Client: The target is a PepSY domain-containing protein from Geodermatophilus pulveris: MQVGRDHALRIAREDALTAYRDLDAYDVTCEMQGEGWKIDYTPKDQRARGGGPHYVISGDSGDIVSKRYEQ

The starting antibody Fv, with heavy (HC) and light (LC) chains each numbered sequentially, is: VH: EVQLVESGGGLVQPGGSLRLSCAASGYTSNNHVTNWVRQAPGKGLEWVGMISGYKSKARYNQKFKDRFTISVDKSKNTLYLQMNSLRAEDTAVYYCARIDSRTPADGFVYWGQGTLVTVSS VL: DIQMTQSPSSLSASVGDRVTITCRASKTVEDFLAWYQQKPGKAPKLLIYSASNLQSGVPSRFSGSGSGTDFTLTISSLQPEDFATYYCQQYYNAERTFGQGTKVEIK

Co-folded model of the target and the binder:
Amino acid sequence: MQVGRDHALRIAREDALTAYRDLDAYDVTCEMQGEGWKIDYTPKDQRARGGGPHYVISGDSGDIVSKRYEQ
Amino acid sequence: EVQLVESGGGLVQPGGSLRLSCAASGYTSNNHVTNWVRQAPGKGLEWVGMISGYKSKARYNQKFKDRFTISVDKSKNTLYLQMNSLRAEDTAVYYCARIDSRTPADGFVYWGQGTLVTVSS
Amino acid sequence: DIQMTQSPSSLSASVGDRVTITCRASKTVEDFLAWYQQKPGKAPKLLIYSASNLQSGVPSRFSGSGSGTDFTLTISSLQPEDFATYYCQQYYNAERTFGQGTKVEIK
């Protein structure tokens, strides 16, 4: 594992800002699942429509393995 | 290890167009966002925009959105800044910059040496 | 938009002096704040990231502090090679705003 939790969060955050002006409306979670970091942005307001970005970041390389927007 | 090299700068007349390149080299396969930053002579740094290498999503400083387009060619590990309708105030050194995705540092660790664009009659 | 305002615009100090540069954000940027040094004719060099973390290879006389809206870069004992312009940058939101710069001159 060459990419730690904080690194993965930074990679995802920088990428997400290409699509979201800011991420103020979201809480973020980051959990290791298999060989990747699963990162989920979840609306702070549970009544909010839509969701935030979701990422899987490789723990070996830091590559974005997948991403999905809910906006 | 990661190196960024800008090219394509030069003299252009007002209203003209110019395409800048940022060639990346090194062993990283995980650089996903690259930024363009410019600096007019004697002035401060100004962020121009950025592009995600994963599915090529770009975002711009709203000042430039209608005139500048950022794109990436992943096969050449190169990105481009297309500048149209150039004005004298676009005269600047243009840098590309990236974070170091292998360390916790989330500021721009890698910068090219810049390419000068001069917009003048 | 988040505006970043640096103070002072320039300063002069002697070798060995403690130098303090401030950066104020118009809205909270939490700790998403970097400091850069730029010498004439060169690209900027990252000094501090995440408000207070020293970048690898940067001398320990440089330190950063603050969070939210008010940030400080400190050079504890100014050296001749510290003659440069210093910039703060927020990266809390997508617009990645730089401060206008602070020029440090050695007396």

Consultant: Every structure and outcome here is a computed prediction, with no binding measurement behind it.

Client: What does the first step, HC V33Y + HC P104E, do?

Consultant: It is predicted to be very harmful. HC V33 in CDR-H1 sits against target helix residues E14, D15 and T18, while HC P104 in CDR-H3 grazes target H7. The variant cannot be placed reliably, so its contacts are unknown. Tyrosine may be too bulky for valine's space, but either substitution could be responsible.

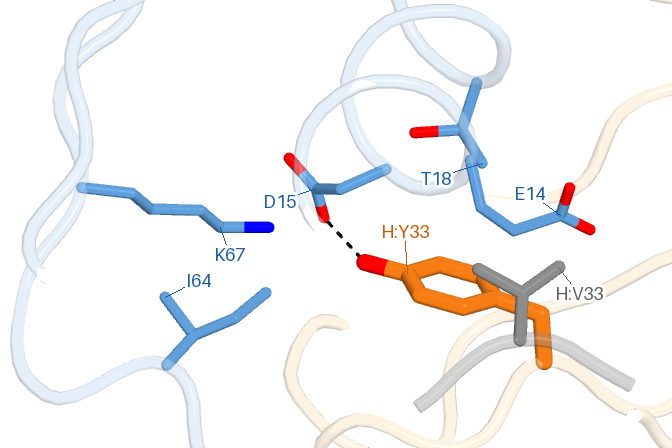
HC V33Y is shown with the old side chain gray, the new one orange, and target E14, D15, T18, I64 and K67 blue. The close-ups each come from a single predicted structure, whose polar contacts are dashed; the text follows the consensus of the predictions, so the two can differ.

Client: Back on the starting design, what about HC N31S + HC S101I?

Consultant: The modelled interface improves, and both are carried forward. HC N31 has no consistent partner, whereas the smaller serine hydrogen-bonds to the backbone of target G62 and rests against I64. HC S101 only brushes target H7 and I11, while the isoleucine's backbone bonds to H7.

Nearby, HC Y27 and HC N30 gain bonds to the target backbone at S61 and I64, although HC H32 loses its bond to G62 and HC K55 leaves target K67. CDR-H1 seems to fit this target loop better, but neither substitution can be credited alone.

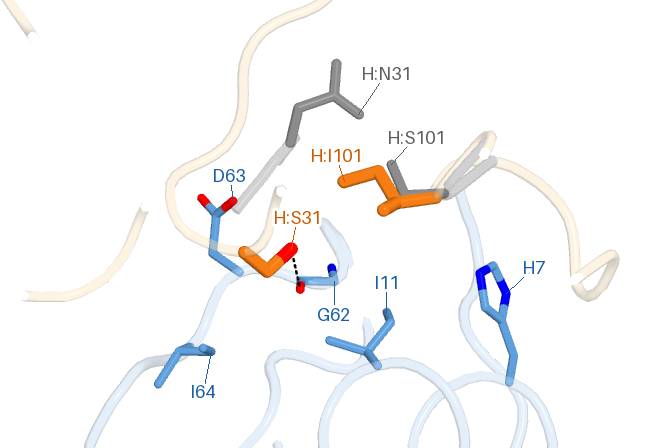
HC N31S + HC S101I appear near target H7, G62 and I64, with the old binder laid onto the new pose.

Client: How does HC Y27H + HC N30Y compare with that?

Consultant: It comes out behind in the prediction. Both CDR-H1 positions lose their hold on the target loop, at S61 and I64, and new backbone bonds elsewhere apparently do not compensate. Histidine may lack tyrosine's reach, and a large ring may not fit where asparagine does.

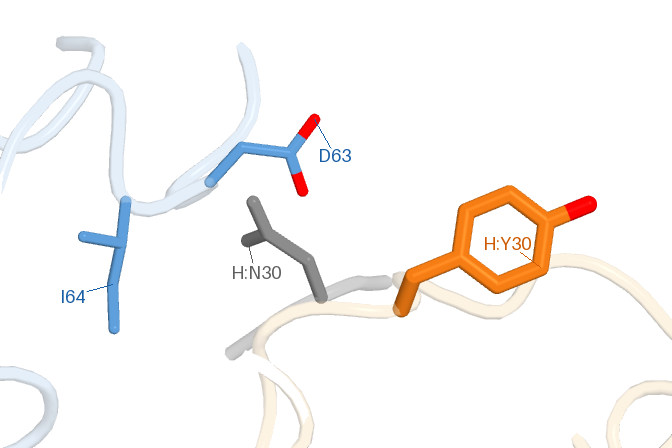
HC N30Y is shown beside target D63 and I64.

Client: And HC A58H + LC E95K?

Consultant: Predicted affinity is much lower. In the best design so far, HC A58 in CDR-H2 scarcely meets target T18, and LC E95 in CDR-L3 forms a salt bridge with target R21. No dependable arrangement emerges for the variant. Lysine would plausibly repel that arginine, though the larger histidine could also contribute.

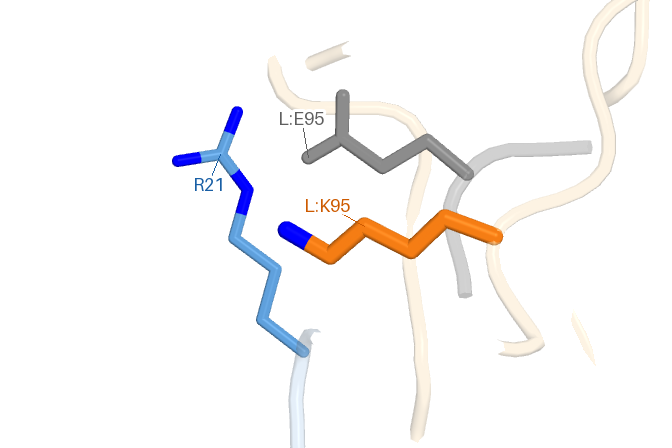
LC E95K is shown by target R21, with the variant laid onto the earlier design's pose.

Client: What happens with HC K55D + HC K57T + LC N93S?

Consultant: This step is predicted to boost binding greatly, and it becomes the best design so far. In CDR-H2, HC K55 has no stable contact, but aspartate forms a salt bridge with target K67. HC T57 keeps the lysine's packing against target T18 and A19 with a shorter, neutral side chain. LC S93 only skims target L17, R21 and D22, where asparagine lay against D22, and LC D1 loses a salt bridge to R21.

Replacing positive charge with negative near target K67 is the likeliest explanation, although the three substitutions are not separated.

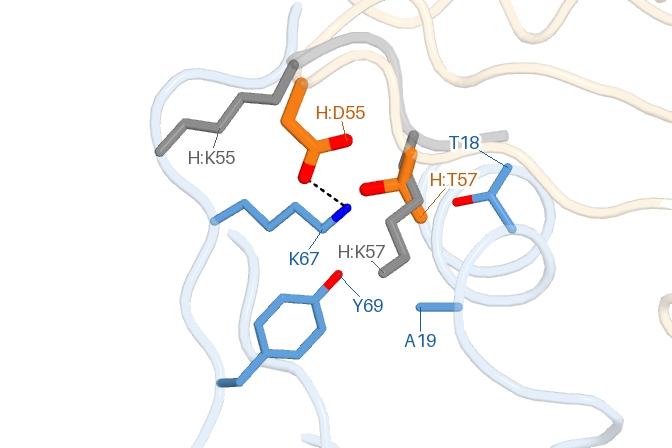
HC K55D + HC K57T are drawn with target T18, A19, K67 and Y69.

Client: From there, what does HC S29G + HC Y54W do?

Consultant: The modelled interface deteriorates. Glycine removes the hydrogen bond from HC S29 to target D63. Tryptophan keeps the contacts of HC Y54 with target I64 and K67 and adds S66, while HC Y27 switches from target S61 to D63. The broader ring may not repay a lost hydroxyl and a more flexible CDR-H1.

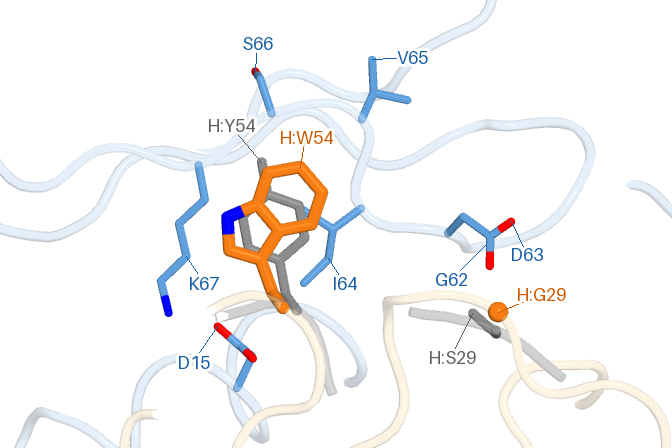
HC S29G + HC Y54W are shown with target D15 and the stretch from G62 to K67.

Client: How about HC Y27S + HC A58V + LC R96S?

Consultant: That is predicted to diminish binding. HC Y27 loses its bond to target S61, and LC R96 its salt bridge with target E14. Serine is probably too short for either role, and it carries no charge. HC V58, like alanine, hardly reaches target T18. LC A94 also loses its backbone bond with target R21, suggesting a wider loosening of CDR-L3.

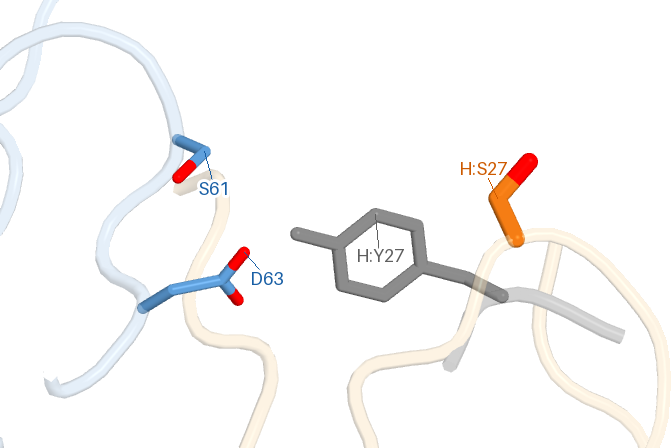
HC Y27S appears alongside target S61 and D63.

Client: What is the prediction for HC I51L + HC A58N + HC T103S?

Consultant: It comes out behind, and the contacts do not clearly say why. HC positions 51 and 58 remain at the fringe of target T18, and HC S103 keeps threonine's backbone bond to target H7. HC D55 now lies near the similarly charged target D15, which might carry some cost.

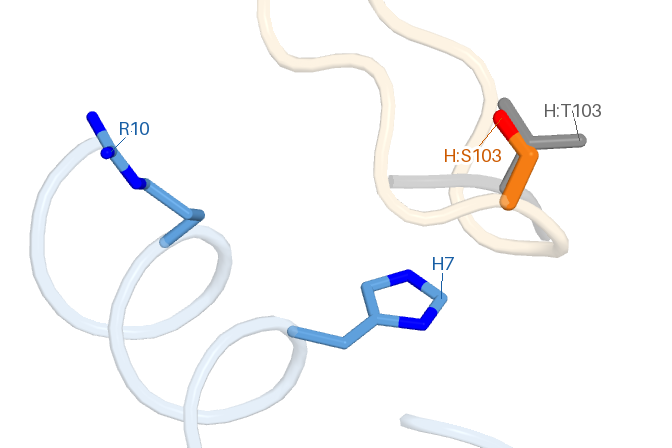
HC T103S is drawn with target H7 and R10.

Client: And HC I101K + LC Y91F + LC A94L?

Consultant: The modelled interface deteriorates sharply. HC K101 keeps the backbone bond to target H7 and adds packing on I11 and G62, a bond to G62 and a salt bridge with D63. However, HC S31 loses its own bond to G62, and HC N30 lets go of target I64, so the lysine may be competing with CDR-H1.

In CDR-L3, LC F91 lacks tyrosine's backbone bond to target R13. LC L94 still lies against target L17 and R21 but loses alanine's backbone bond to R21. New contacts at one position can come with losses across the interface.

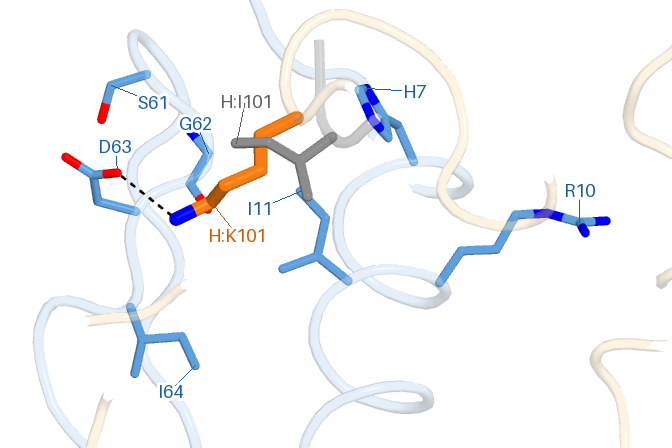
HC I101K is shown among target H7, I11, G62, D63 and I64.

Client: Where does HC S29D + LC Y91P + LC Y92H land?

Consultant: Predicted affinity is lower. HC D29 puts a negative charge beside target D63, where serine offered a hydrogen bond, and HC Y27 and HC N30 lose their bonds to that loop. LC P91 gives up the backbone bond to target R13. LC H92 retains tyrosine's bonds to target R13 and D24, but not its packing on D24. Charge repulsion and a reshaped CDR-L3 are both plausible causes.

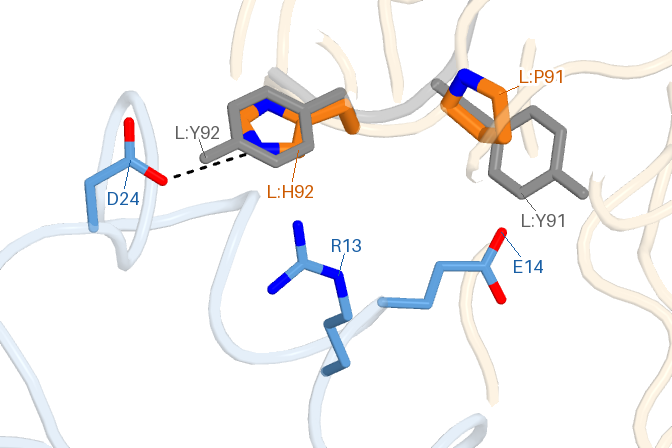
LC Y91P + LC Y92H are pictured with target R13, E14 and D24.

Client: What follows from HC Y27N + HC S31G?

Consultant: The pair is predicted to be harmful. Asparagine, like histidine and serine before it, fails to keep the bond from HC Y27 to target S61. Glycine loses both the bond from HC S31 to target G62 and its contact with I64. This suggests that serine offers more here than small size.

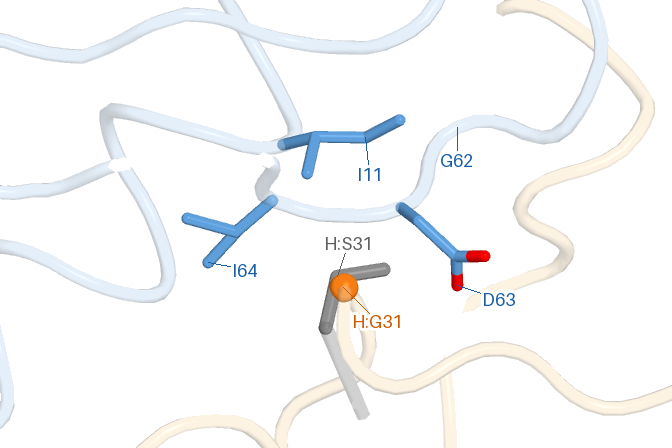
HC S31G is shown near target I11, G62, D63 and I64.

Client: How does HC T57I + HC R59F + LC R96Q fare?

Consultant: It falls behind the best design so far in the prediction. HC I57 covers target T18 and A19 much as threonine does. HC F59 still leans on T18, but its ring cannot donate arginine's hydrogen bonds to the target backbone at L17 and A19. Neutral LC Q96 loses the salt bridge with target E14. The two missing arginines are the likelier causes.

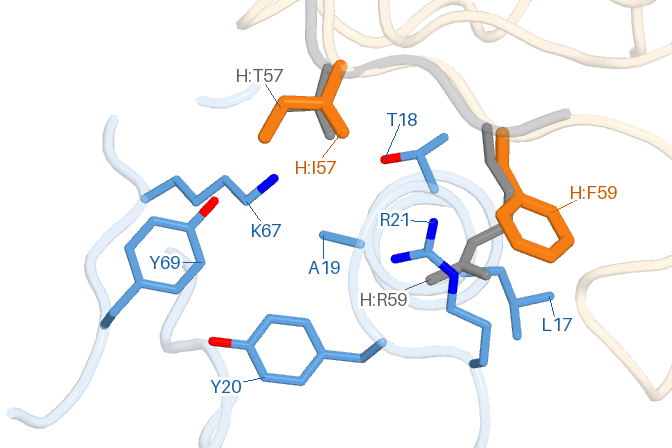
HC T57I + HC R59F are drawn with target L17 through R21, K67 and Y69.

Client: What about HC T103M + HC P104W + LC F32Y?

Consultant: This step is predicted to be harmless but no real gain, so it is not kept. HC T103 and HC P104 give up backbone bonds to target H7 and R10. In exchange, HC W104 rests on H7, and LC Y32 in CDR-L1 keeps phenylalanine's contact with target R13 while adding a hydrogen bond to it and packing on R10. LC D31 also gains a salt bridge with R10. The gains and losses appear to cancel.

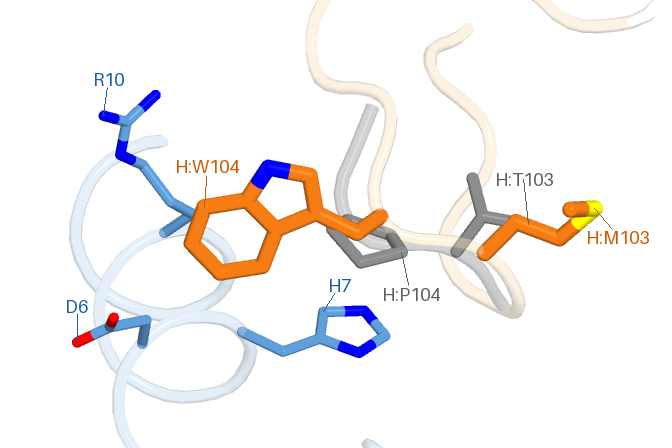
HC T103M + HC P104W appear beside target D6, H7 and R10.

Client: And HC P104D + LC F32E + LC N53S?

Consultant: These are predicted to diminish binding. HC D104 retains proline's backbone bond to target R10, and LC position 53 in CDR-L2 has no lasting contact either way. LC E32 loses the ring's packing against target R13 without forming a salt bridge, and LC Y91 loses its bond to R13. That arginine seems better served here by an aromatic ring than by an opposite charge.

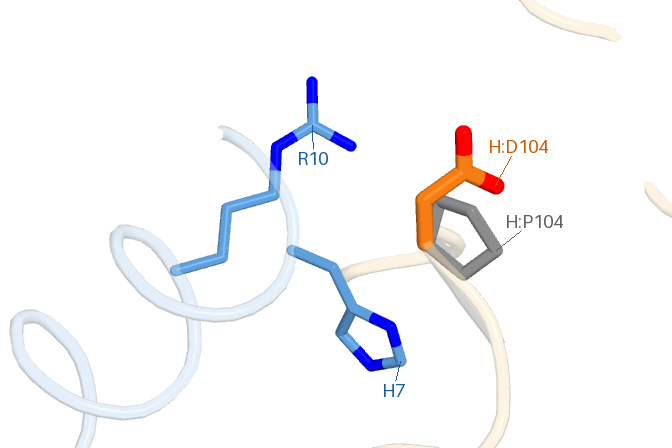
HC P104D is shown with target H7 and R10.

Client: What does HC I51L + HC R59D + HC A105V give?

Consultant: Predicted affinity is lower. HC L51 remains marginal to target T18, and HC V105, like alanine, has no regular partner. HC D59 keeps contact with T18 but loses arginine's bonds to the target backbone at L17 and A19. Aspartate and phenylalanine both lack a side-chain donor, which may explain why both steps fall behind.

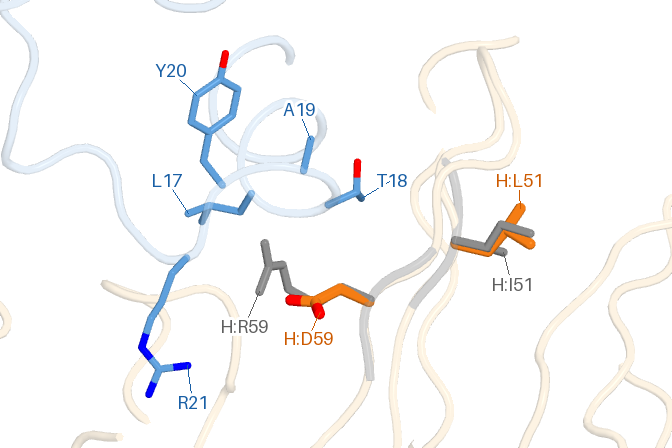
HC I51L + HC R59D are pictured along target L17 through R21.

Client: Which design is best overall?

Consultant: The one carrying HC N31S + HC K55D + HC K57T + HC S101I + LC N93S. It comes out far ahead of the start in the prediction, with a confidently modelled interface: VH: EVQLVESGGGLVQPGGSLRLSCAASGYTSNSHVTNWVRQAPGKGLEWVGMISGYDSTARYNQKFKDRFTISVDKSKNTLYLQMNSLRAEDTAVYYCARIDIRTPADGFVYWGQGTLVTVSS VL: DIQMTQSPSSLSASVGDRVTITCRASKTVEDFLAWYQQKPGKAPKLLIYSASNLQSGVPSRFSGSGSGTDFTLTISSLQPEDFATYYCQQYYSAERTFGQGTKVEIK

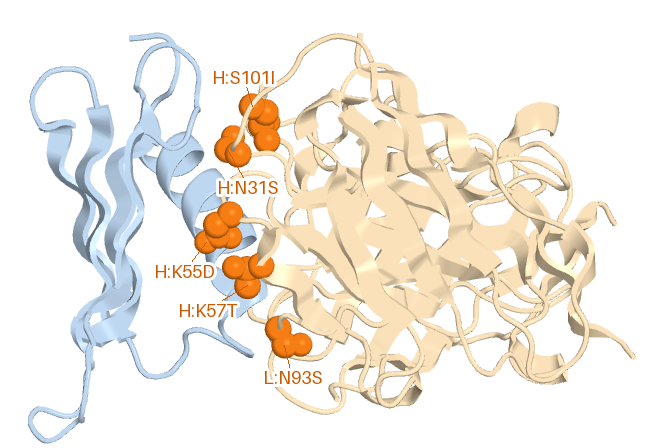
The whole final complex is shown with the target pale blue, the binder pale orange and side chains that differ from the start as orange spheres.

Client: So what does this target want from a binder?

Consultant: Along the target's S61 to I64 loop, the predictions favor hydrogen-bonding side chains of matching size: long HC Y27 and compact HC S29, HC N30 and HC S31. Target K67 suits an acid at HC 55, beside aromatic HC Y54.

Around the target's E14 to A19 helix surface, they favor modest packing residues such as HC V33, HC M50 and HC T57, with HC R59 bonding to backbone and LC R96 pairing with E14. Target R13 suits a ring at LC 32. CDR-H3 makes backbone bonds to target H7 and R10, and LC Y91, LC Y92 and LC A94 do so with target R13 and R21.

The predictions disfavor like charges beside target D63 or R21, glycine or added bulk at the small CDR-H1 contact positions, and removal of either of those binder arginines. Every step combines substitutions, so each single-position preference remains an inference.